# Fitting a minibinder to the charged helices of a sporulation protein

Charged side chains are comfortable in water, so a binder gains little by pairing with them unless the geometry is good. That is the problem posed by this site on a sporulation protein from Bacillaceae, a mostly helical surface where acidic and basic residues mingle with tyrosines and a little aliphatic surface.

Target sequence: MDVSLRYLLESLSNYIDDDEEANEVYVKLKRNSFKNEKDFSKSLSTREIEKMNQIIKNEIHYANEENDEKRSKELNEVYENLF

Starting sequence of the 94-residue minibinder: SFSEAERAELIDGLVAAVREHGILPGSSPEDVREIARLIIDRLAEGKSEELLDELLDEWGDRVPLDDLFRAIKEARILLRAVRERRRQREAAAQ

The two are predicted to dock like this:
Amino acid sequence: MDVSLRYLLESLSNYIDDDEEANEVYVKLKRNSFKNEKDFSKSLSTREIEKMNQIIKNEIHYANEENDEKRSKELNEVYENLF
Amino acid sequence: SFSEAERAELIDGLVAAVREHGILPGSSPEDVREIARLIIDRLAEGKSEELLDELLDEWGDRVPLDDLFRAIKEARILLRAVRERRRQREAAAQ
Repeated sequence: MDVSLRYLLESLSNYIDDDEEANEVYVKLKRNSFKNEKDFSKSLSTREIEKMNQIIKNEIHYANEENDEKRSKELNEVYENLF
Repeated sequence: SFSEAERAELIDGLVAAVREHGILPGSSPEDVREIARLIIDRLAEGKSEELLDELLDEWGDRVPLDDLFRAIKEARILLRAVRERRRQREAAAQ
């Protein structure tokens, strides 16, 4: 699995109990072999993309608070590829 | 960064949280502590890539992936609380 997608998968796991759309995306990403972020984003509906954008922004905030520069960088890459 | 004493307390706290929330119910107490130590050691240093690689390499075929991610979530909650307390103390000292 691509490095950025591993960070996304772990990030999504924080939301699956409270958000059905996050859970659906989590299951899709876990069960499928996407080559990169662009292939993954093509699999998403407009609604799923909007949810991912919200989650990714929130997780970038936490990565910065934790001084986790690698996680922040990889999540920003995912964000750029979804928009 | 965190001292060794602070890390030991965080590891104990994570083990307690894992037990309280029913995370890794099929794992021995020794395995739960080893998983908790790895998570705390790596997250305290901001090394999520090493954590994910090592955790999945060592434990990915031995315990449910969902439970490993839940343990990481609990660890992030603990660490964020400690970092917030430190930030408040530093602000008050200025």

All structures and binding effects here are predictions, and none of the binders has been made or tested. The binder meets the target with its third and fourth helices. Each variant is compared with the parent sequence, meaning the best design up to that point.

## Arginine 80 to alanine

On the binder's fourth helix, Arg80 lies against the target's Tyr62 and forms a salt bridge with its Glu66. With alanine there, the variant ranks about the same, and the parent stays.

Ala80 makes no lasting contact, and the binder's Ile72 and Lys73 lose theirs, while its Leu52 and Asp66 gain packing against target tyrosines. The salt bridge appears dispensable, perhaps because water competes well for it.

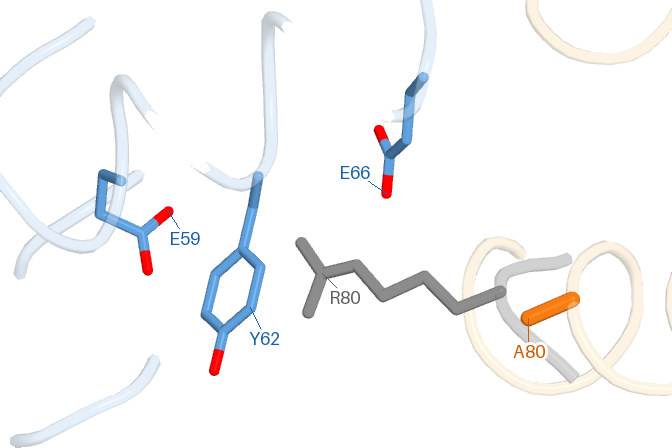
Arginine 80 to alanine near the target's Glu59, Tyr62 and Glu66, with the old side chain gray, the new one orange and target residues blue. These views use one predicted model apiece and draw its polar contacts as dashes; the text counts only contacts that most of the models share.

## Arginine 87 to aspartate

Farther along that helix, Arg87 pairs with the target's Glu65. Reversing its charge leaves predicted affinity essentially unchanged, so the mutation is not kept. The variant's placement on the target is uncertain, but the tie suggests that this outlying pair contributes little.

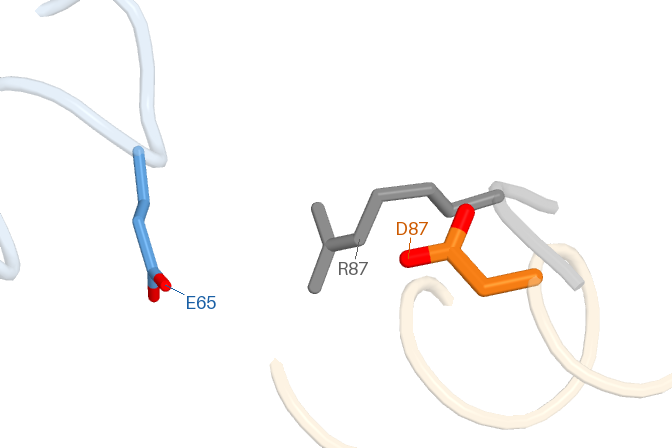
Arginine 87 to aspartate beside the target's Glu65.

## Phenylalanine 69 to leucine, arginine 76 to methionine, arginine 87 to serine

The binder's Phe69 nestles among the target's Leu9, Glu10, Ser13 and Tyr26. Arg76 bridges target residues Glu10 and Glu66 while lying against the like-charged Arg71, and Arg87 pairs with Glu65.

This variant ranks lower and has no reliable docked structure. Lost aromatic packing and lost charge pairs are both plausible causes.

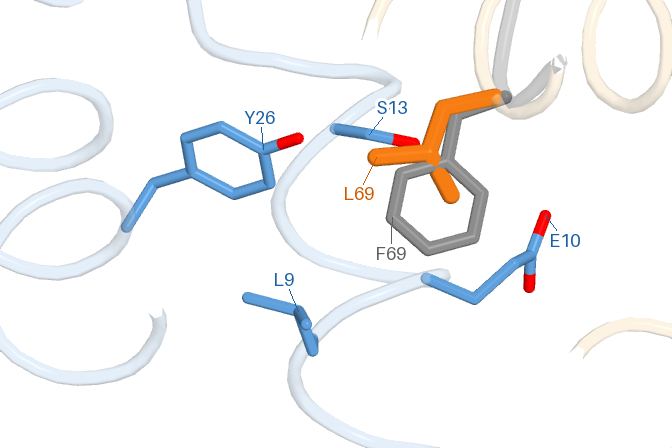
Phenylalanine 69 to leucine, overlaid on the parent's pose, with the target's Leu9, Glu10, Ser13 and Tyr26.

## Lysine 73 to glutamate, arginine 80 to methionine, arginine 87 to methionine

Binder Lys73 rests on the target's Asn14 and hydrogen-bonds to its backbone, while the two arginines pair with the target's Glu66 and Glu65.

The result is expected to be a weaker binder, and its binding mode is unresolved. Removing three positive charges and adding a negative one probably suits this acidic stretch of target poorly.

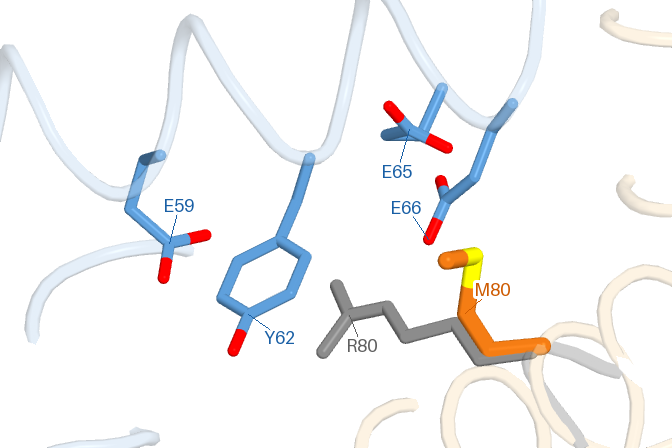
Arginine 80 to methionine, superposed on the parent complex, near the target's Tyr62, Glu65 and Glu66.

## Glycine 46 to phenylalanine, arginine 76 to isoleucine, arginine 80 to glutamate

Gly46, in a binder loop, only grazes the target's Asp68. Arg76 and Arg80 share the target's Glu66 as a partner.

Predicted affinity is lower, with no dependable model of the complex. Target Glu66 would lose both partners and gain an acidic neighbor, though a bulky ring in place of a flexible glycine could also hurt.

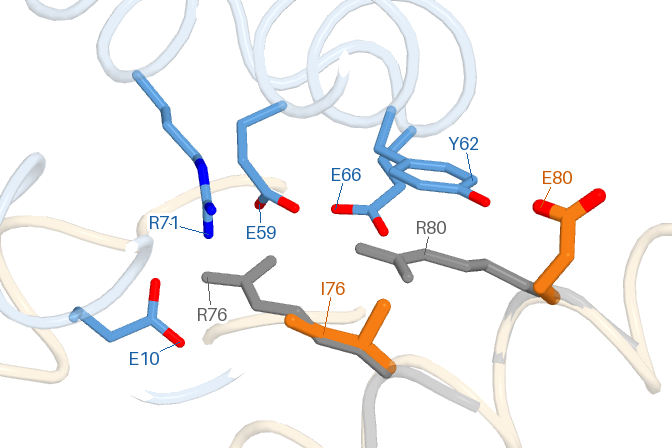
Arginine 76 to isoleucine and arginine 80 to glutamate, laid onto the parent's pose, with the target's Glu10, Tyr62, Glu66 and Arg71.

## Leucine 52 to lysine, arginine 76 to glutamine, arginine 80 to leucine

Leu52, on the binder's third helix, packs against the target's Arg6 and Glu10. The same two arginines change with it, both partners of target Glu66.

The combination ranks worse and cannot be placed with confidence. Lysine may be repelled by target Arg6, and neither glutamine nor leucine can form a salt bridge.

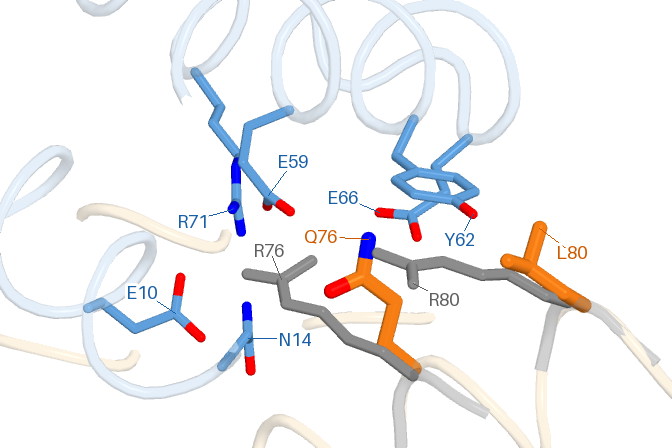
Arginine 76 to glutamine and arginine 80 to leucine, overlaid on the parent's pose, near the target's Glu10, Tyr62 and Glu66.

## Leucine 65 to serine, phenylalanine 69 to leucine, arginine 76 to lysine

Binder Leu65 leans on the target's Lys30, Phe69 fills the patch by target Leu9 and Tyr26, and Arg76 spans the two glutamates.

This variant also ranks lower, with its docking in doubt. Lysine keeps the charge but lacks arginine's broad hydrogen-bonding head. Two nonpolar side chains shrink as well, so no single mutation can be blamed.

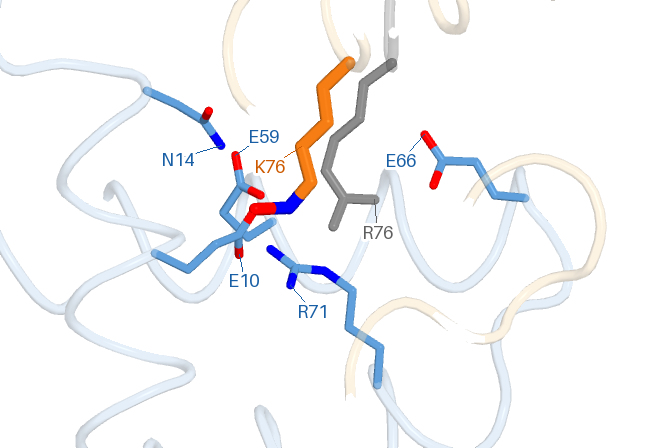
Arginine 76 to lysine among the target's Glu10, Asn14, Glu66 and Arg71.

## Arginine 83 to proline

The binder's Arg83 lies against target Glu66. Proline here leaves the ranking about level, and the parent is retained.

Pro83 has no persistent contact. Binder Leu52 gains packing on target Tyr7, while binder Leu65 leaves target Lys30. Proline usually disrupts helices, so its tolerance suggests that this end of the helix matters little.

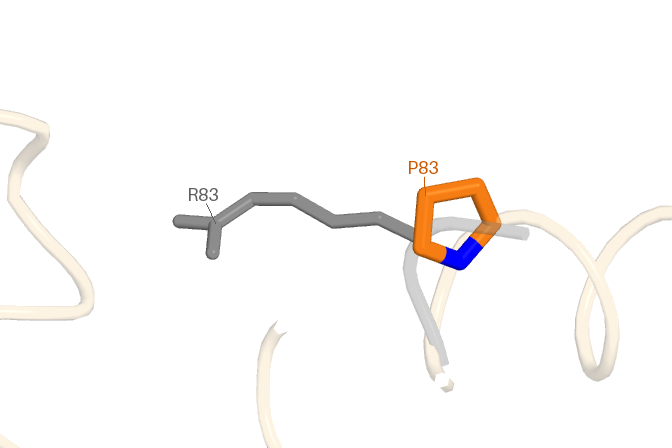
Arginine 83 to proline, with the old binder laid onto the new pose and no target residue near enough to draw.

## Leucine 52 to arginine, isoleucine 72 to arginine, arginine 76 to glutamate

All three binder residues touch the target's Glu10: Leu52 and Ile72 through packing, Arg76 through a salt bridge.

A weaker binder is expected, and no convincing complex emerges. Glu76 would face two target glutamates, and the new arginines apparently cannot compensate.

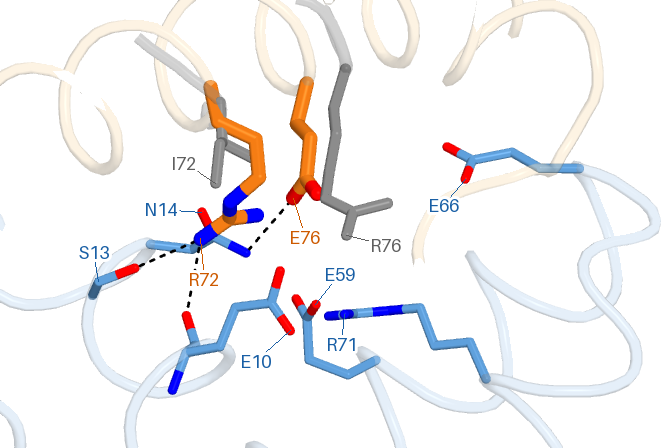
Isoleucine 72 to arginine and arginine 76 to glutamate, with the target's Glu10, Ser13, Glu66 and Arg71.

## Glutamate 58 to arginine

Glu58 sits on the binder's third helix without a regular target partner. With arginine in its place, predicted affinity is higher, and this variant becomes the parent sequence.

Arg58 makes no stable contact either. Elsewhere, binder Lys73 gains a salt bridge to target Asp17, and binder Ser48 a backbone hydrogen bond to target Asp68, while Leu65 comes off target Lys30. The effect seems indirect, possibly reflecting a less negative binder facing an acid-rich target.

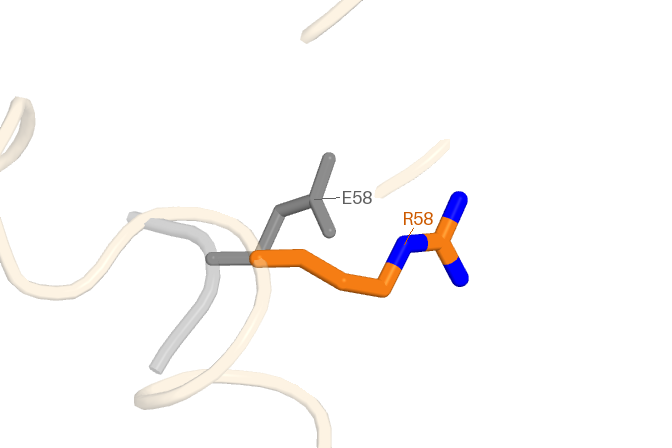
Glutamate 58 to arginine, with no target residue close enough to show.

## Arginine 76 to leucine

In the new parent, Arg76 still links the target's Glu10 and Glu66, close to its Arg71. Changed alone to leucine, it yields a variant that ranks far worse.

No trustworthy pose remains. Leucine would leave both carboxylates without this partner, which probably costs much more than is saved by easing the repulsion from target Arg71. The earlier losses involving position 76 fit this reading.

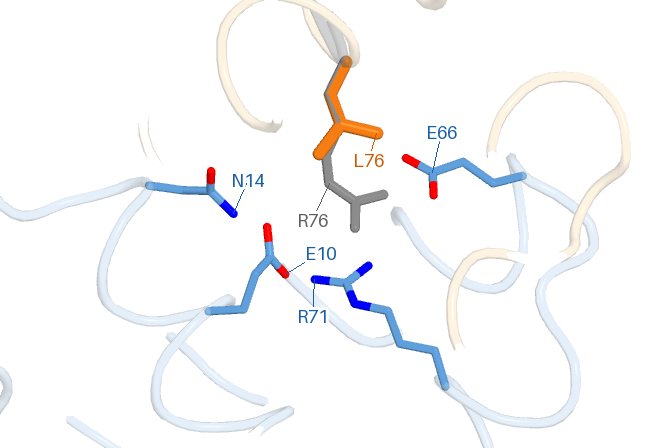
Arginine 76 to leucine, superposed on the parent's pose, with the target's Glu10, Asn14, Glu66 and Arg71.

## Aspartate 67 to asparagine

Asp67, on the binder's fourth helix, has no consistent contact with the target. Its neutral counterpart is expected to be a much stronger binder, and joins Arg58 in the parent sequence.

Asn67 likewise has no steady partner, although binder Asp53 now packs against and hydrogen-bonds to target Tyr7. Contacts alone hardly explain so large a gain. Removing negative charge may again be helping.

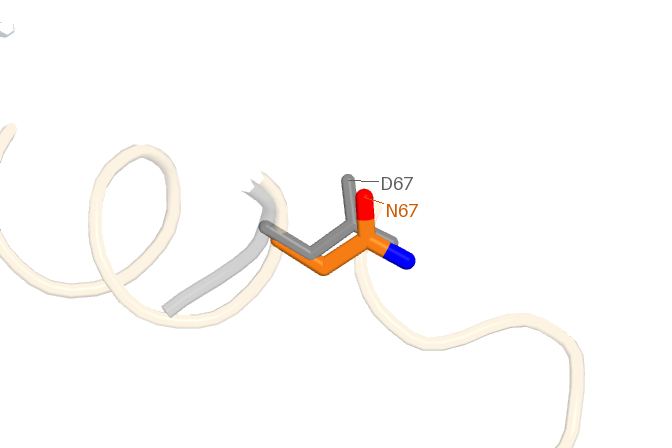
Aspartate 67 to asparagine, with no target residue in drawing range.

## Leucine 52 to alanine, lysine 73 to methionine, arginine 76 to asparagine

Binder Leu52 now covers the target's Arg6, Tyr7 and Glu10. Lys73 touches target Asn14 and pairs with Asp17, and Arg76 holds its two glutamates.

Predicted affinity is far lower, and the binder's position is uncertain. Losing Arg76 might be enough, but packing and another salt bridge are given up too.

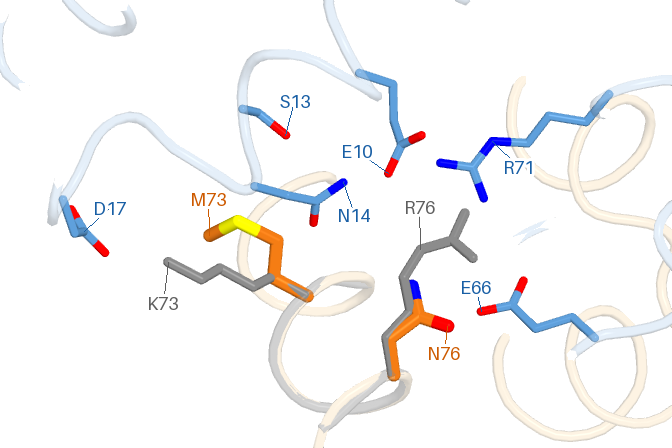
Lysine 73 to methionine and arginine 76 to asparagine, overlaid on the parent's pose, near the target's Glu10, Asn14, Asp17 and Glu66.

## Phenylalanine 69 to arginine

The ring of Phe69 sits against the target's Leu9, Glu10, Ser13 and Tyr26. With arginine as the only change, the variant ranks far lower and lacks a credible binding mode.

Although target acids lie nearby, this patch seems to need a broad nonpolar surface. That would also fit the losses in both variants carrying the smaller leucine.

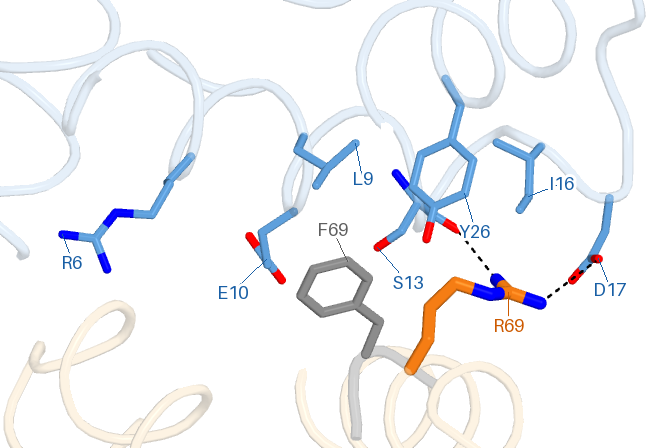
Phenylalanine 69 to arginine, with target residues including Leu9, Glu10, Ser13 and Tyr26.

## Glutamate 49 to lysine

On the binder's third helix, Glu49 packs against the target's Tyr7 and Lys70, near the like-charged Glu74. The lysine variant ranks worse.

Lys49 keeps that packing and forms a salt bridge with target Glu74, but binder Leu52 loses contact with target Glu10. With the target's Lys70 and Arg71 close by, the reversal may trade one repulsion for another.

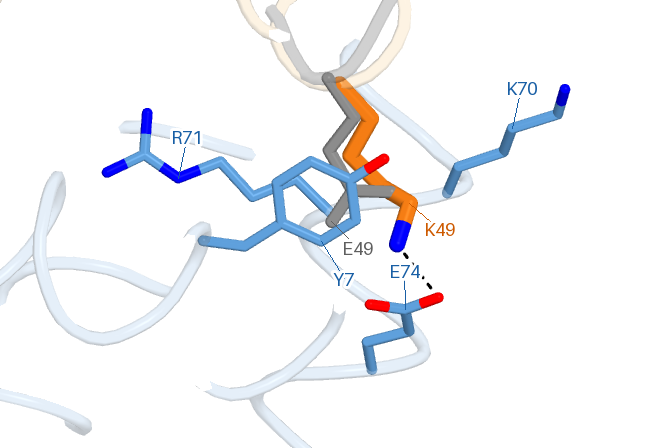
Glutamate 49 to lysine among the target's Tyr7, Lys70, Arg71 and Glu74.

## Leucine 65 to lysine

In this parent, binder Leu65 only brushes the target's Leu9. Lysine here is expected to make a much weaker binder.

Lys65 touches Leu9 just as lightly, and binder Asp53 gives up packing on target Tyr7 while pairing with target Arg6. The local contacts do not explain the size of the loss, though a charge may be unwelcome beside this nonpolar spot.

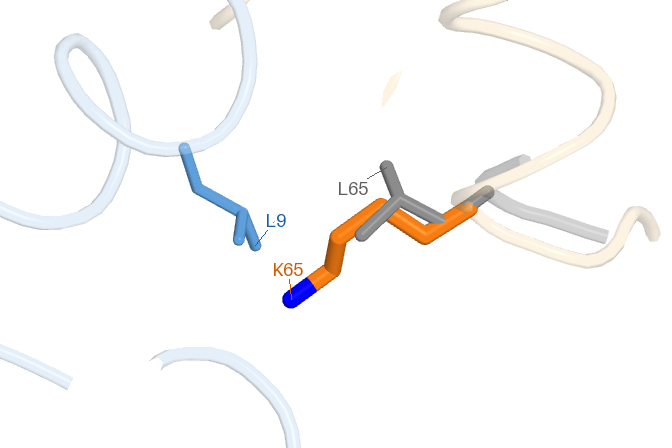
Leucine 65 to lysine beside the target's Leu9.

## Leucine 65 to valine

Valine replaces the same leucine, with its glancing contact on target Leu9, by a shorter nonpolar group. Predicted affinity is again far lower.

Val65 no longer reaches the target reliably. Binder Asp53 leaves target Tyr7 for Arg6, and new backbone hydrogen bonds from binder Glu49 and Lys73 do not make up the difference. Position 65 may need reach as well as nonpolar character, and valine is also a poorer helix former.

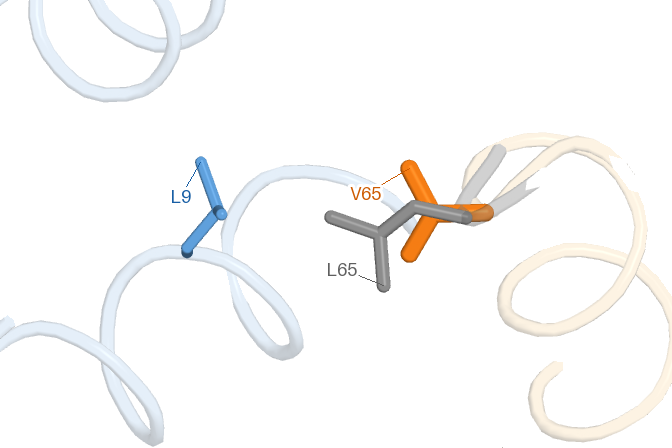
Leucine 65 to valine next to the target's Leu9.

## Lysine 47 to arginine, leucine 52 to glutamine, arginine 87 to glutamate

Binder loop residue Lys47 skims the target's Asp68, Leu52 packs on target Arg6, Tyr7 and Glu10, and Arg87 pairs with target Glu65. Together, these mutations rank far worse.

Neither Arg47 nor Glu87 holds a contact. Gln52 hydrogen-bonds to target Arg6 and still touches Glu10, but both it and binder Asp53 lose Tyr7, and binder Ile72 loses Glu10. The lost packing is a likely cause, although no mutation is isolated.

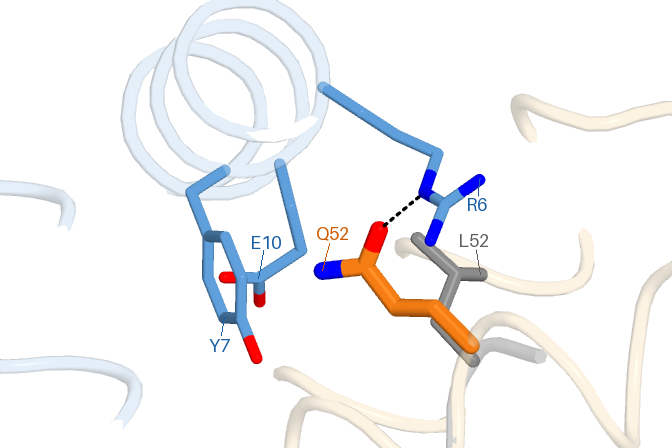
Leucine 52 to glutamine with the target's Arg6, Tyr7 and Glu10.

## Leucine 10 to alanine, glutamate 49 to glutamine, leucine 65 to tryptophan

Leu10, on the binder's first helix, has no lasting target contact. Glu49 lies on target Tyr7 and Lys70 near Glu74, and Leu65 grazes target Leu9. This variant ranks higher, and all three mutations are kept.

Ala10 stays out of the interface. Gln49 retains its packing and hydrogen-bonds to target Glu74, plausibly relieving repulsion without adding a positive charge. Trp65 reaches both Arg6 and Leu9 on the target, and binder Arg70 gains a salt bridge to target Asp17. How the credit divides is unknown.

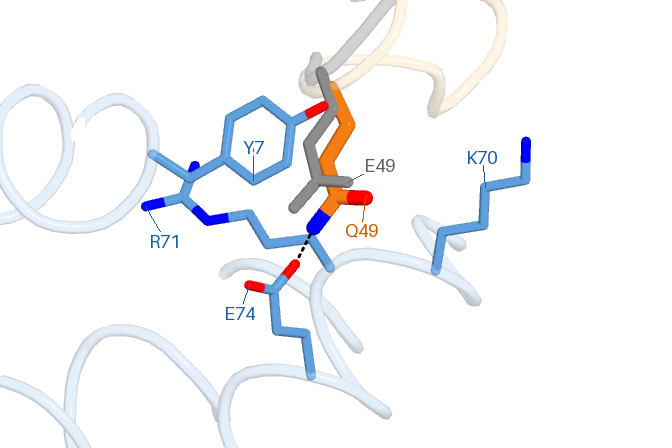
Glutamate 49 to glutamine among the target's Tyr7, Lys70, Arg71 and Glu74.

## The resulting design

The best design overall carries Ala10, Gln49, Arg58, Trp65 and Asn67. It ranks far higher than the start, with a confidently modelled interface.

Final sequence: SFSEAERAEAIDGLVAAVREHGILPGSSPEDVREIARLIIDRLAEGKSQELLDELLDRWGDRVPWDNLFRAIKEARILLRAVRERRRQREAAAQ

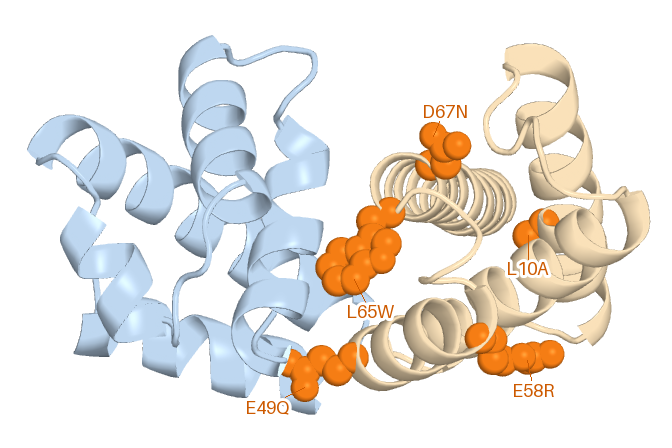
The final complex, with the target pale blue, the binder pale orange and side chains that differ from the start as orange spheres.

## What this target wants from a binder

The predictions favor an aromatic ring at binder position 69, against target Leu9 and Tyr26, and arginine at 76, between target Glu10 and Glu66. Position 65 appears to want a large nonpolar side chain, so lysine and valine are best avoided there. With evidence only from combined mutations, the predictions also support leucine at 52, lysine at 73 and neutral glutamine at 49. Lysine at 49 is disfavored despite its salt bridge.

In the better-ranked models, binder Asp53 sits against target Tyr7, and acids are replaced at positions 58 and 67, away from direct contact. The arginines at 80, 83 and 87 each look replaceable alone, but the predictions argue against stripping several positive charges from the face that meets the target's acids.